Reading mutations in a minibinder against 8-oxo-dGTP diphosphatase

The target is 8-oxo-dGTP diphosphatase: MNRREAVEFVNMCMIKNGDKVLVQDRVSPDWSGITFPGGHVERGESFVDAVIREVKEETGLIISKPQLCGIKNWYDDKDYRYVVLFYKTEHFTGELQSSDEGKVWWEDFENLSHLKLATDDMSDMLRVFLEEDLSEFFYYKNGDDWLYDLK

The starting minibinder has 86 residues: GQEELEKIAKEKLDTFIAKKDEVVANVEKFSIEEIEQKLEEFQAGYDELKPLIKATGNDELAKRNLTAQLAAFGALQRELKRKAKQ

The site centres on the target's helical residues F109, E110, L112 to H114, S123, D124, L126, R127 and L130, a mix of hydrophobic and polar side chains. Loops contribute D19, E131 and E132, and strands add D145 and Y148. Throughout, D19 and residues numbered above 100 belong to the target, and all others to the binder.

Every structure and outcome here is a prediction, with no experimental measurement behind it. Each trial mutates the parent sequence, meaning the best design so far, and mutations carry forward only when the variant outperforms it.

Trial 1: What does T67Q+L70Y do on the binder's helix 3?

Prediction: It underperforms the parent sequence by a wide margin in silico. T67 originally rests against L130 and E131, and L70 sits among S113, S123, L126 and R127. The variant cannot be placed reliably, perhaps because larger, polar side chains crowd this patch.

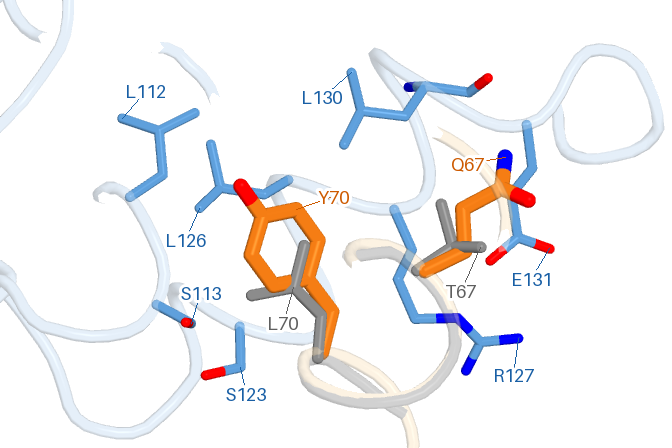
T67Q+L70Y is overlaid on the parent's pose near target L126, R127, L130 and E131, with old side chains gray, new ones orange and target residues blue. The close-ups each come from a single predicted structure, whose polar contacts are dashed; the description keeps to bonds found in a majority of the models.

Trial 2: How does D47L+K85L, spanning helices 2 and 3, fare?

Prediction: This pair underperforms. D47 only grazes H114, whereas K85 forms a salt bridge with D145 that leucine cannot make. That loss may matter, though the variant's binding mode is uncertain.

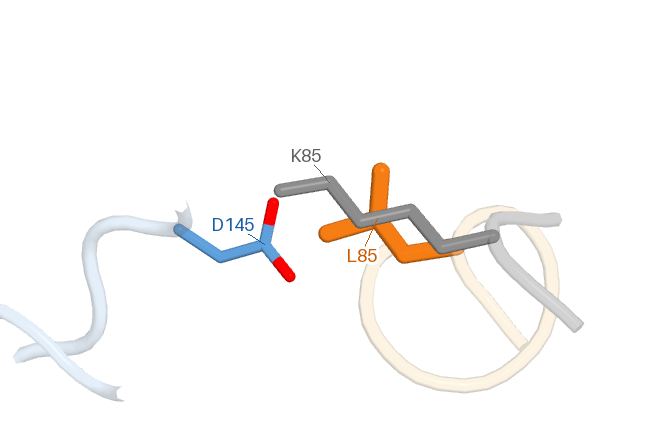
K85L is shown beside target D145.

Trial 3: What follows from L70I+F73Y on helix 3?

Prediction: The variant underperforms in silico and yields no dependable model of the complex. Isoleucine branches nearer the backbone and may fit poorly where leucine meets L126. F73 only skims S113 and S123, but its replacement could also contribute.

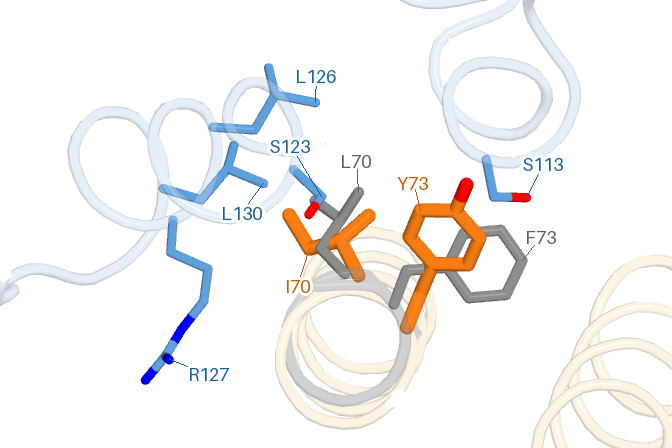
L70I+F73Y appears with target S113, S123, L126 and R127.

Trial 4: How does K50N+L66K compare?

Prediction: It underperforms severely. In the parent, K50 on helix 2 contacts E110 and hydrogen-bonds to N111, while L66 on helix 3 lies against F109 and L130. No trustworthy pose emerges, but placing a charge on that hydrophobic surface is plausibly costly.

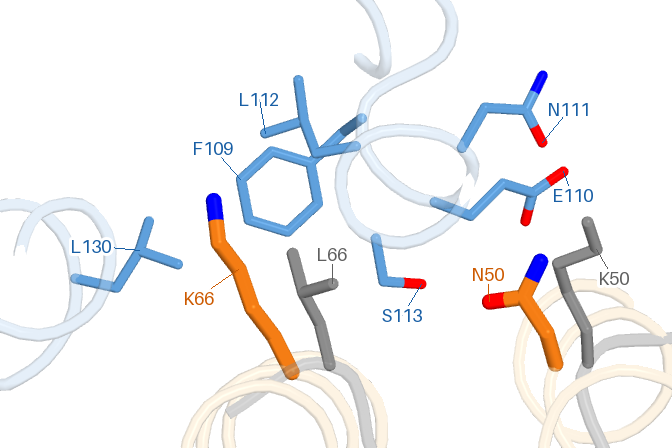
K50N+L66K is overlaid on the parent's pose near target F109, E110, N111 and L130.

Trial 5: What happens with A62R+F73D on helix 3?

Prediction: This variant outperforms in silico and becomes the parent sequence. Where alanine has no stable partner, R62 forms salt bridges with D19 and E110, and D73 turns a glancing contact into a hydrogen bond with S123. Either could outweigh the loss of binder K54's bridge to E110.

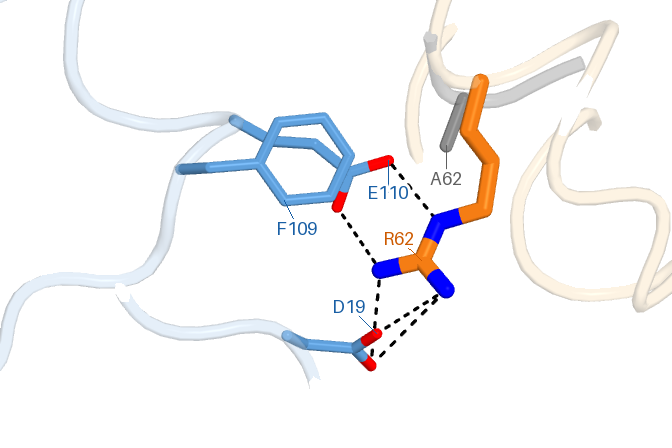
A62R is shown with target D19, F109 and E110.

Trial 6: Where does K50N+L70Y rank?

Prediction: It greatly underperforms the new parent. N50 keeps the E110 contact but loses the hydrogen bond to N111. Y70 reaches beyond S123 and L126 to R127 and L130, so wider contact need not mean a better design.

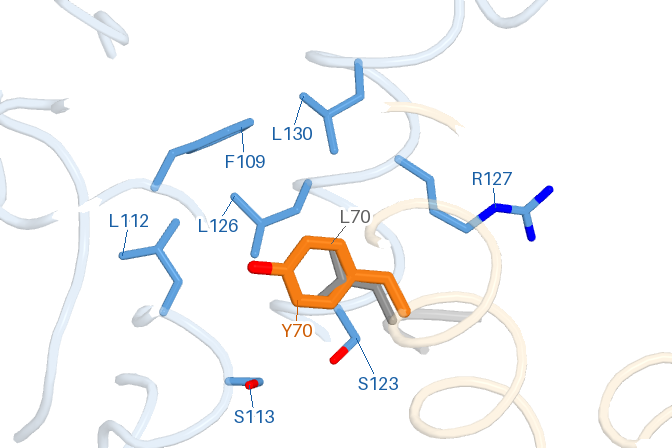
L70Y appears among target S123, L126, R127 and L130.

Trial 7: What about the hydrophobic exchanges L66I+L70F?

Prediction: Together they underperform. I66 keeps F109 but loses L130, while F70 spreads onto both, and binder T67 also loses L130. The ring may be displacing its neighbours.

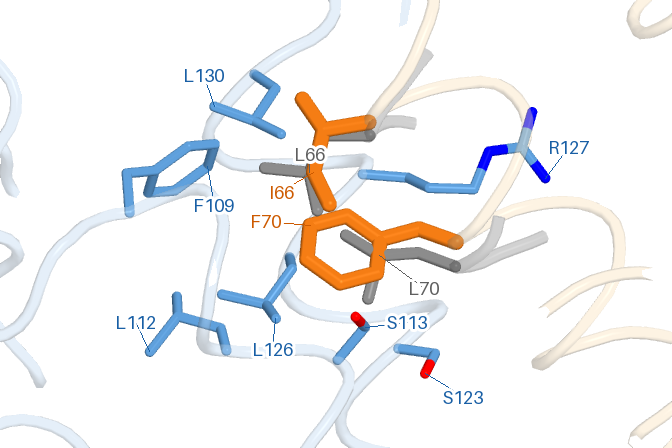
L66I+L70F is shown against target F109, L126 and L130.

Trial 8: What is the effect of Q43R+R78K?

Prediction: The variant roughly matches the parent sequence, which stays. On helix 2, R43 gives up glutamine's hydrogen bonds to S113 and H114. On helix 3, K78 loses arginine's bridge to D124 but stays against Y148, bonding to its backbone. Added packing by binder Y46 and L70 may compensate.

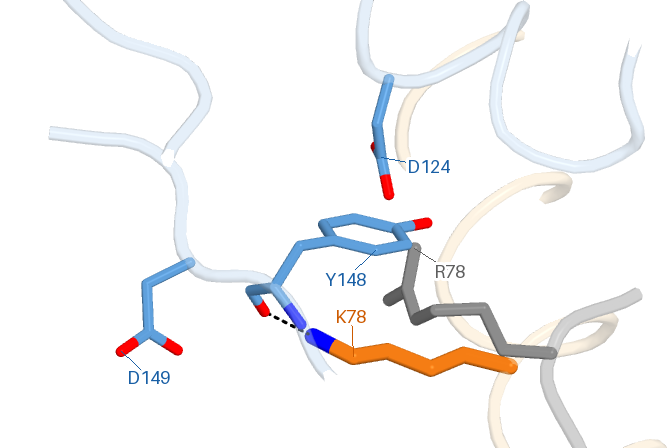
R78K appears with target D124, Y148 and D149.

Trial 9: How does the binder respond to K50R+L66F?

Prediction: It underperforms in silico. R50 adds salt bridges to D108 and E110, and F66 adds E110 to its contacts with F109 and L130. However, binder K63 loses its hydrogen bond to L130 and T67 its packing there, suggesting that the added bulk disturbs the fit.

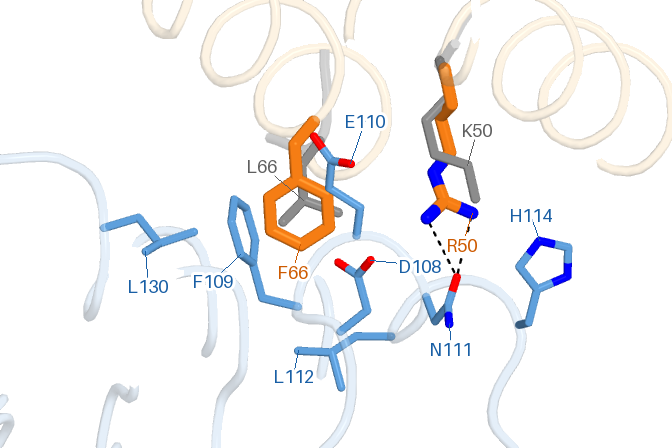
K50R+L66F is shown near target D108, F109, E110 and L130.

Trial 10: What comes of Q43M+Q77K?

Prediction: The pair outperforms the parent sequence and is carried forward. M43 trades hydrogen bonds to S113 and H114 for a faint touch, and position 77 on helix 3 has no lasting contact before or after. Binder K50 and Q69 gain hydrogen bonds to S113 while others disappear, so the contacts offer no clear explanation.

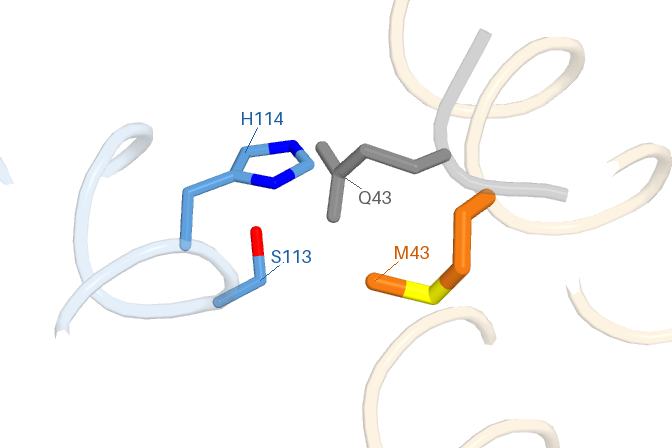
Q43M appears beside target S113 and H114.

Trial 11: How does R62K+G74Y on helix 3 perform?

Prediction: It underperforms heavily. K62 keeps the bridge to D19 but not to E110. Tyrosine presses on D124 and Y148 where glycine hardly meets the target, and binder L66, L70 and D73 all lose contacts, as though the ring wedges the helix away.

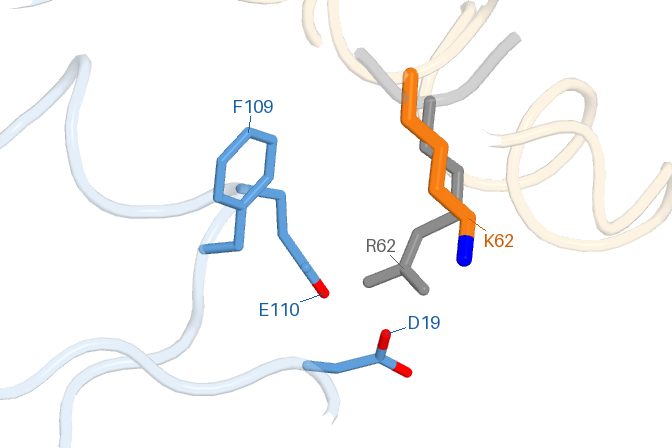
R62K is shown with target D19, F109 and E110.

Trial 12: And R62N+K85Y?

Prediction: This variant underperforms in silico. N62 loses the salt bridges to D19 and E110, and Y85 still touches D145 but cannot pair with its charge. Both acidic regions appear to prefer positive partners.

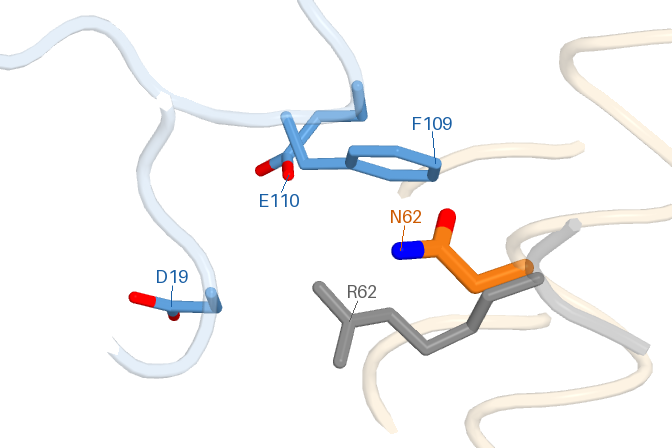
R62N appears with target D19, F109 and E110.

Trial 13: What does D47E+L70M change?

Prediction: The design underperforms by a large margin. E47 preserves the hydrogen bond to H114, whereas M70 leaves S113 and R127 for L112 and L130. Binder K50 and Q69 also lose their bonds to S113, making altered packing at 70 the likelier, though unproven, cause.

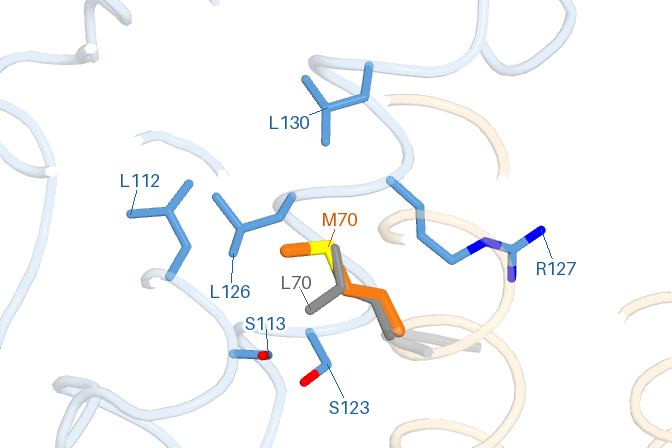
L70M is shown among target L112, S113, L126, R127 and L130.

Trial 14: Where does L66I+K81N on helix 3 land?

Prediction: It underperforms the parent sequence. Isoleucine again loses L130, this time touching F109 and S113, and N81 forfeits lysine's salt bridge to D120. Either loss could be responsible.

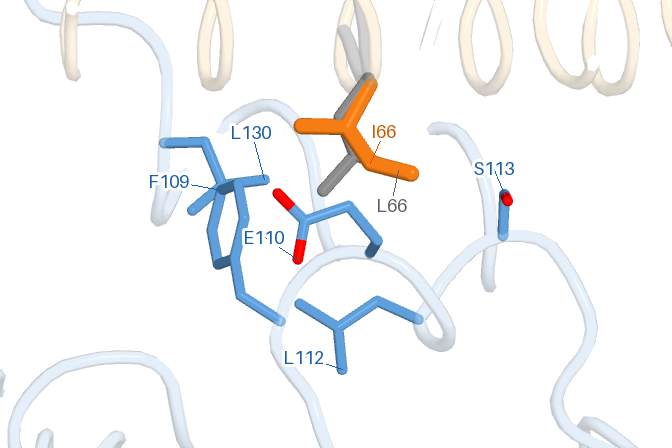
L66I appears near target F109, S113 and L130.

Trial 15: What results from R62Y+R78N?

Prediction: The pair underperforms sharply in silico. Y62 bonds to the E110 backbone and N78 still touches Y148, but the arginines' salt bridges to D19, E110 and D124 are gone. Neutral contacts seem to be poor substitutes here.

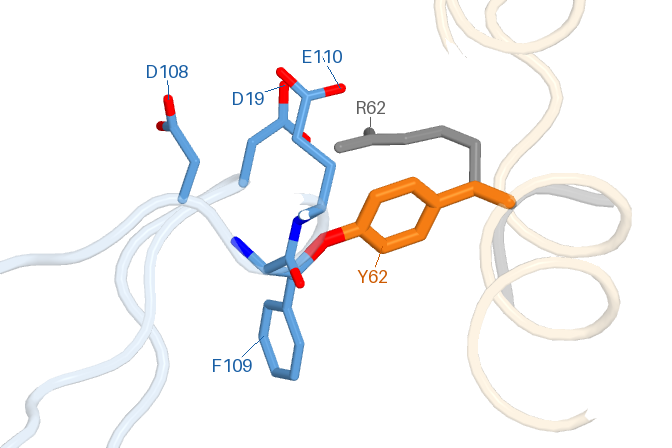
R62Y is shown with target D19, D108, F109 and E110.

Trial 16: How does K50V+Q69Y measure up?

Prediction: It runs about level with the parent sequence and is not kept. V50 still lies against E110, and Y69 on helix 3 against S113, but both positions lose their hydrogen bonds. Those bonds may be dispensable, or offset by binder Y46 engaging E110.

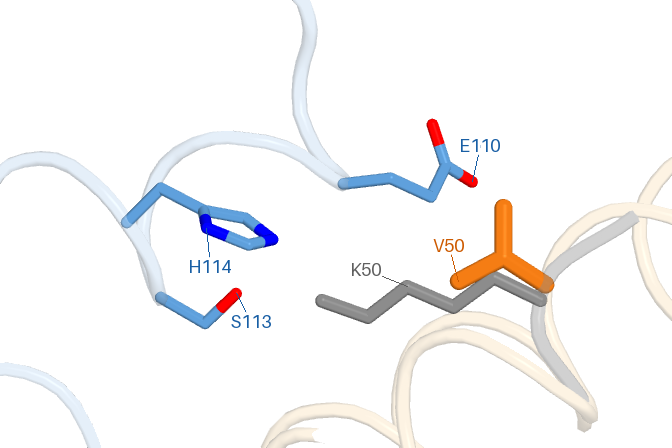
K50V appears beside target E110, S113 and H114.

Trial 17: What happens with K50V+R78K?

Prediction: This combination outperforms in silico and becomes the parent sequence. V50 keeps its E110 packing without lysine's hydrogen bonds, and binder K54 now settles against E110. K78 drops the D124 bridge and bonds to the Y148 backbone. Each mutation has appeared in a level result with another partner, so neither earns sole credit, and the contacts leave the gain largely unexplained.

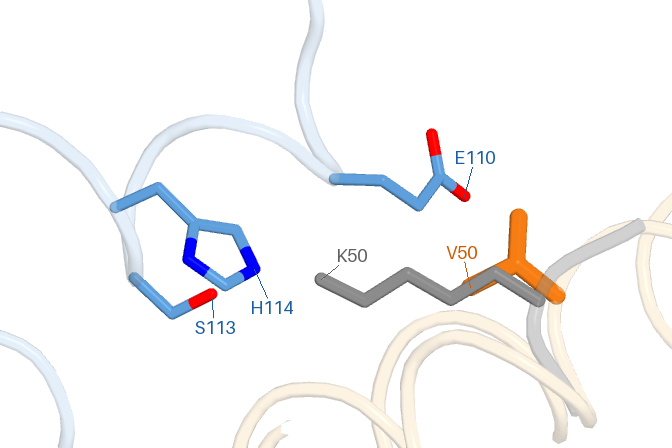
K50V is shown with target E110, S113 and H114.

Trial 18: What does L70H+A71E do on helix 3?

Prediction: It underperforms drastically, and its placement on the target is unresolved. Histidine puts a polar ring where leucine meets L126, and glutamate replaces a small alanine lying against R127. Despite the opposite charges, there may be too little room for glutamate to pair with that arginine.

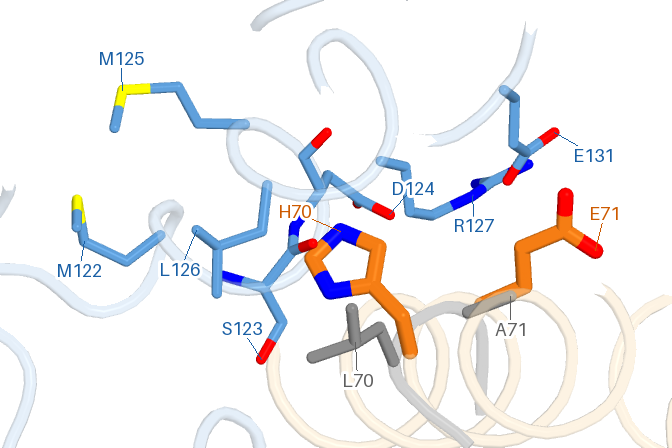
L70H+A71E is overlaid on the parent's pose near target S123, L126 and R127.

The best design overall comes from trial 17 and carries Q43M+K50V+A62R+F73D+Q77K+R78K. It far outperforms the start in silico, and its interface is predicted with confidence.

Its sequence is: GQEELEKIAKEKLDTFIAKKDEVVANVEKFSIEEIEQKLEEFMAGYDELVPLIKATGNDELRKRNLTAQLAADGALKKELKRKAKQ

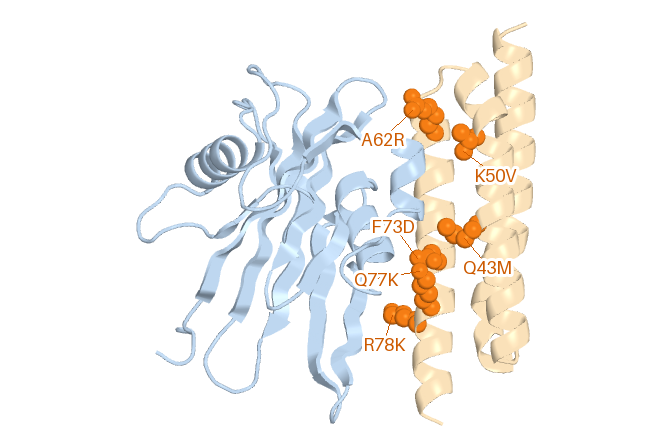
The final complex shows the target in pale blue and the binder in pale orange, with side chains that differ from the start as orange spheres.

The predictions favor a binder whose helix 3 carries the interface, with leucine at 66 against target F109, L112 and L130, and leucine at 70 against S113, S123, L126 and R127. Compact T67 and A71 sit alongside. Around this core, they favor arginine at 62 for D19 and E110, aspartate at 73 for S123, lysine at 78 against Y148 and lysine at 85 for D145. Helix 2 appears more tolerant, accepting M43 near S113 and V50 against E110 while D47 bonds to H114.

Because the mutations come in pairs, each single-position preference is an inference. Still, every variant replacing L66 or L70 underperforms, even with another hydrophobic residue. The predictions therefore favor keeping both leucines, avoiding bulk at 71 and 74, and preserving the positive charges at 62, 78, 81 and 85.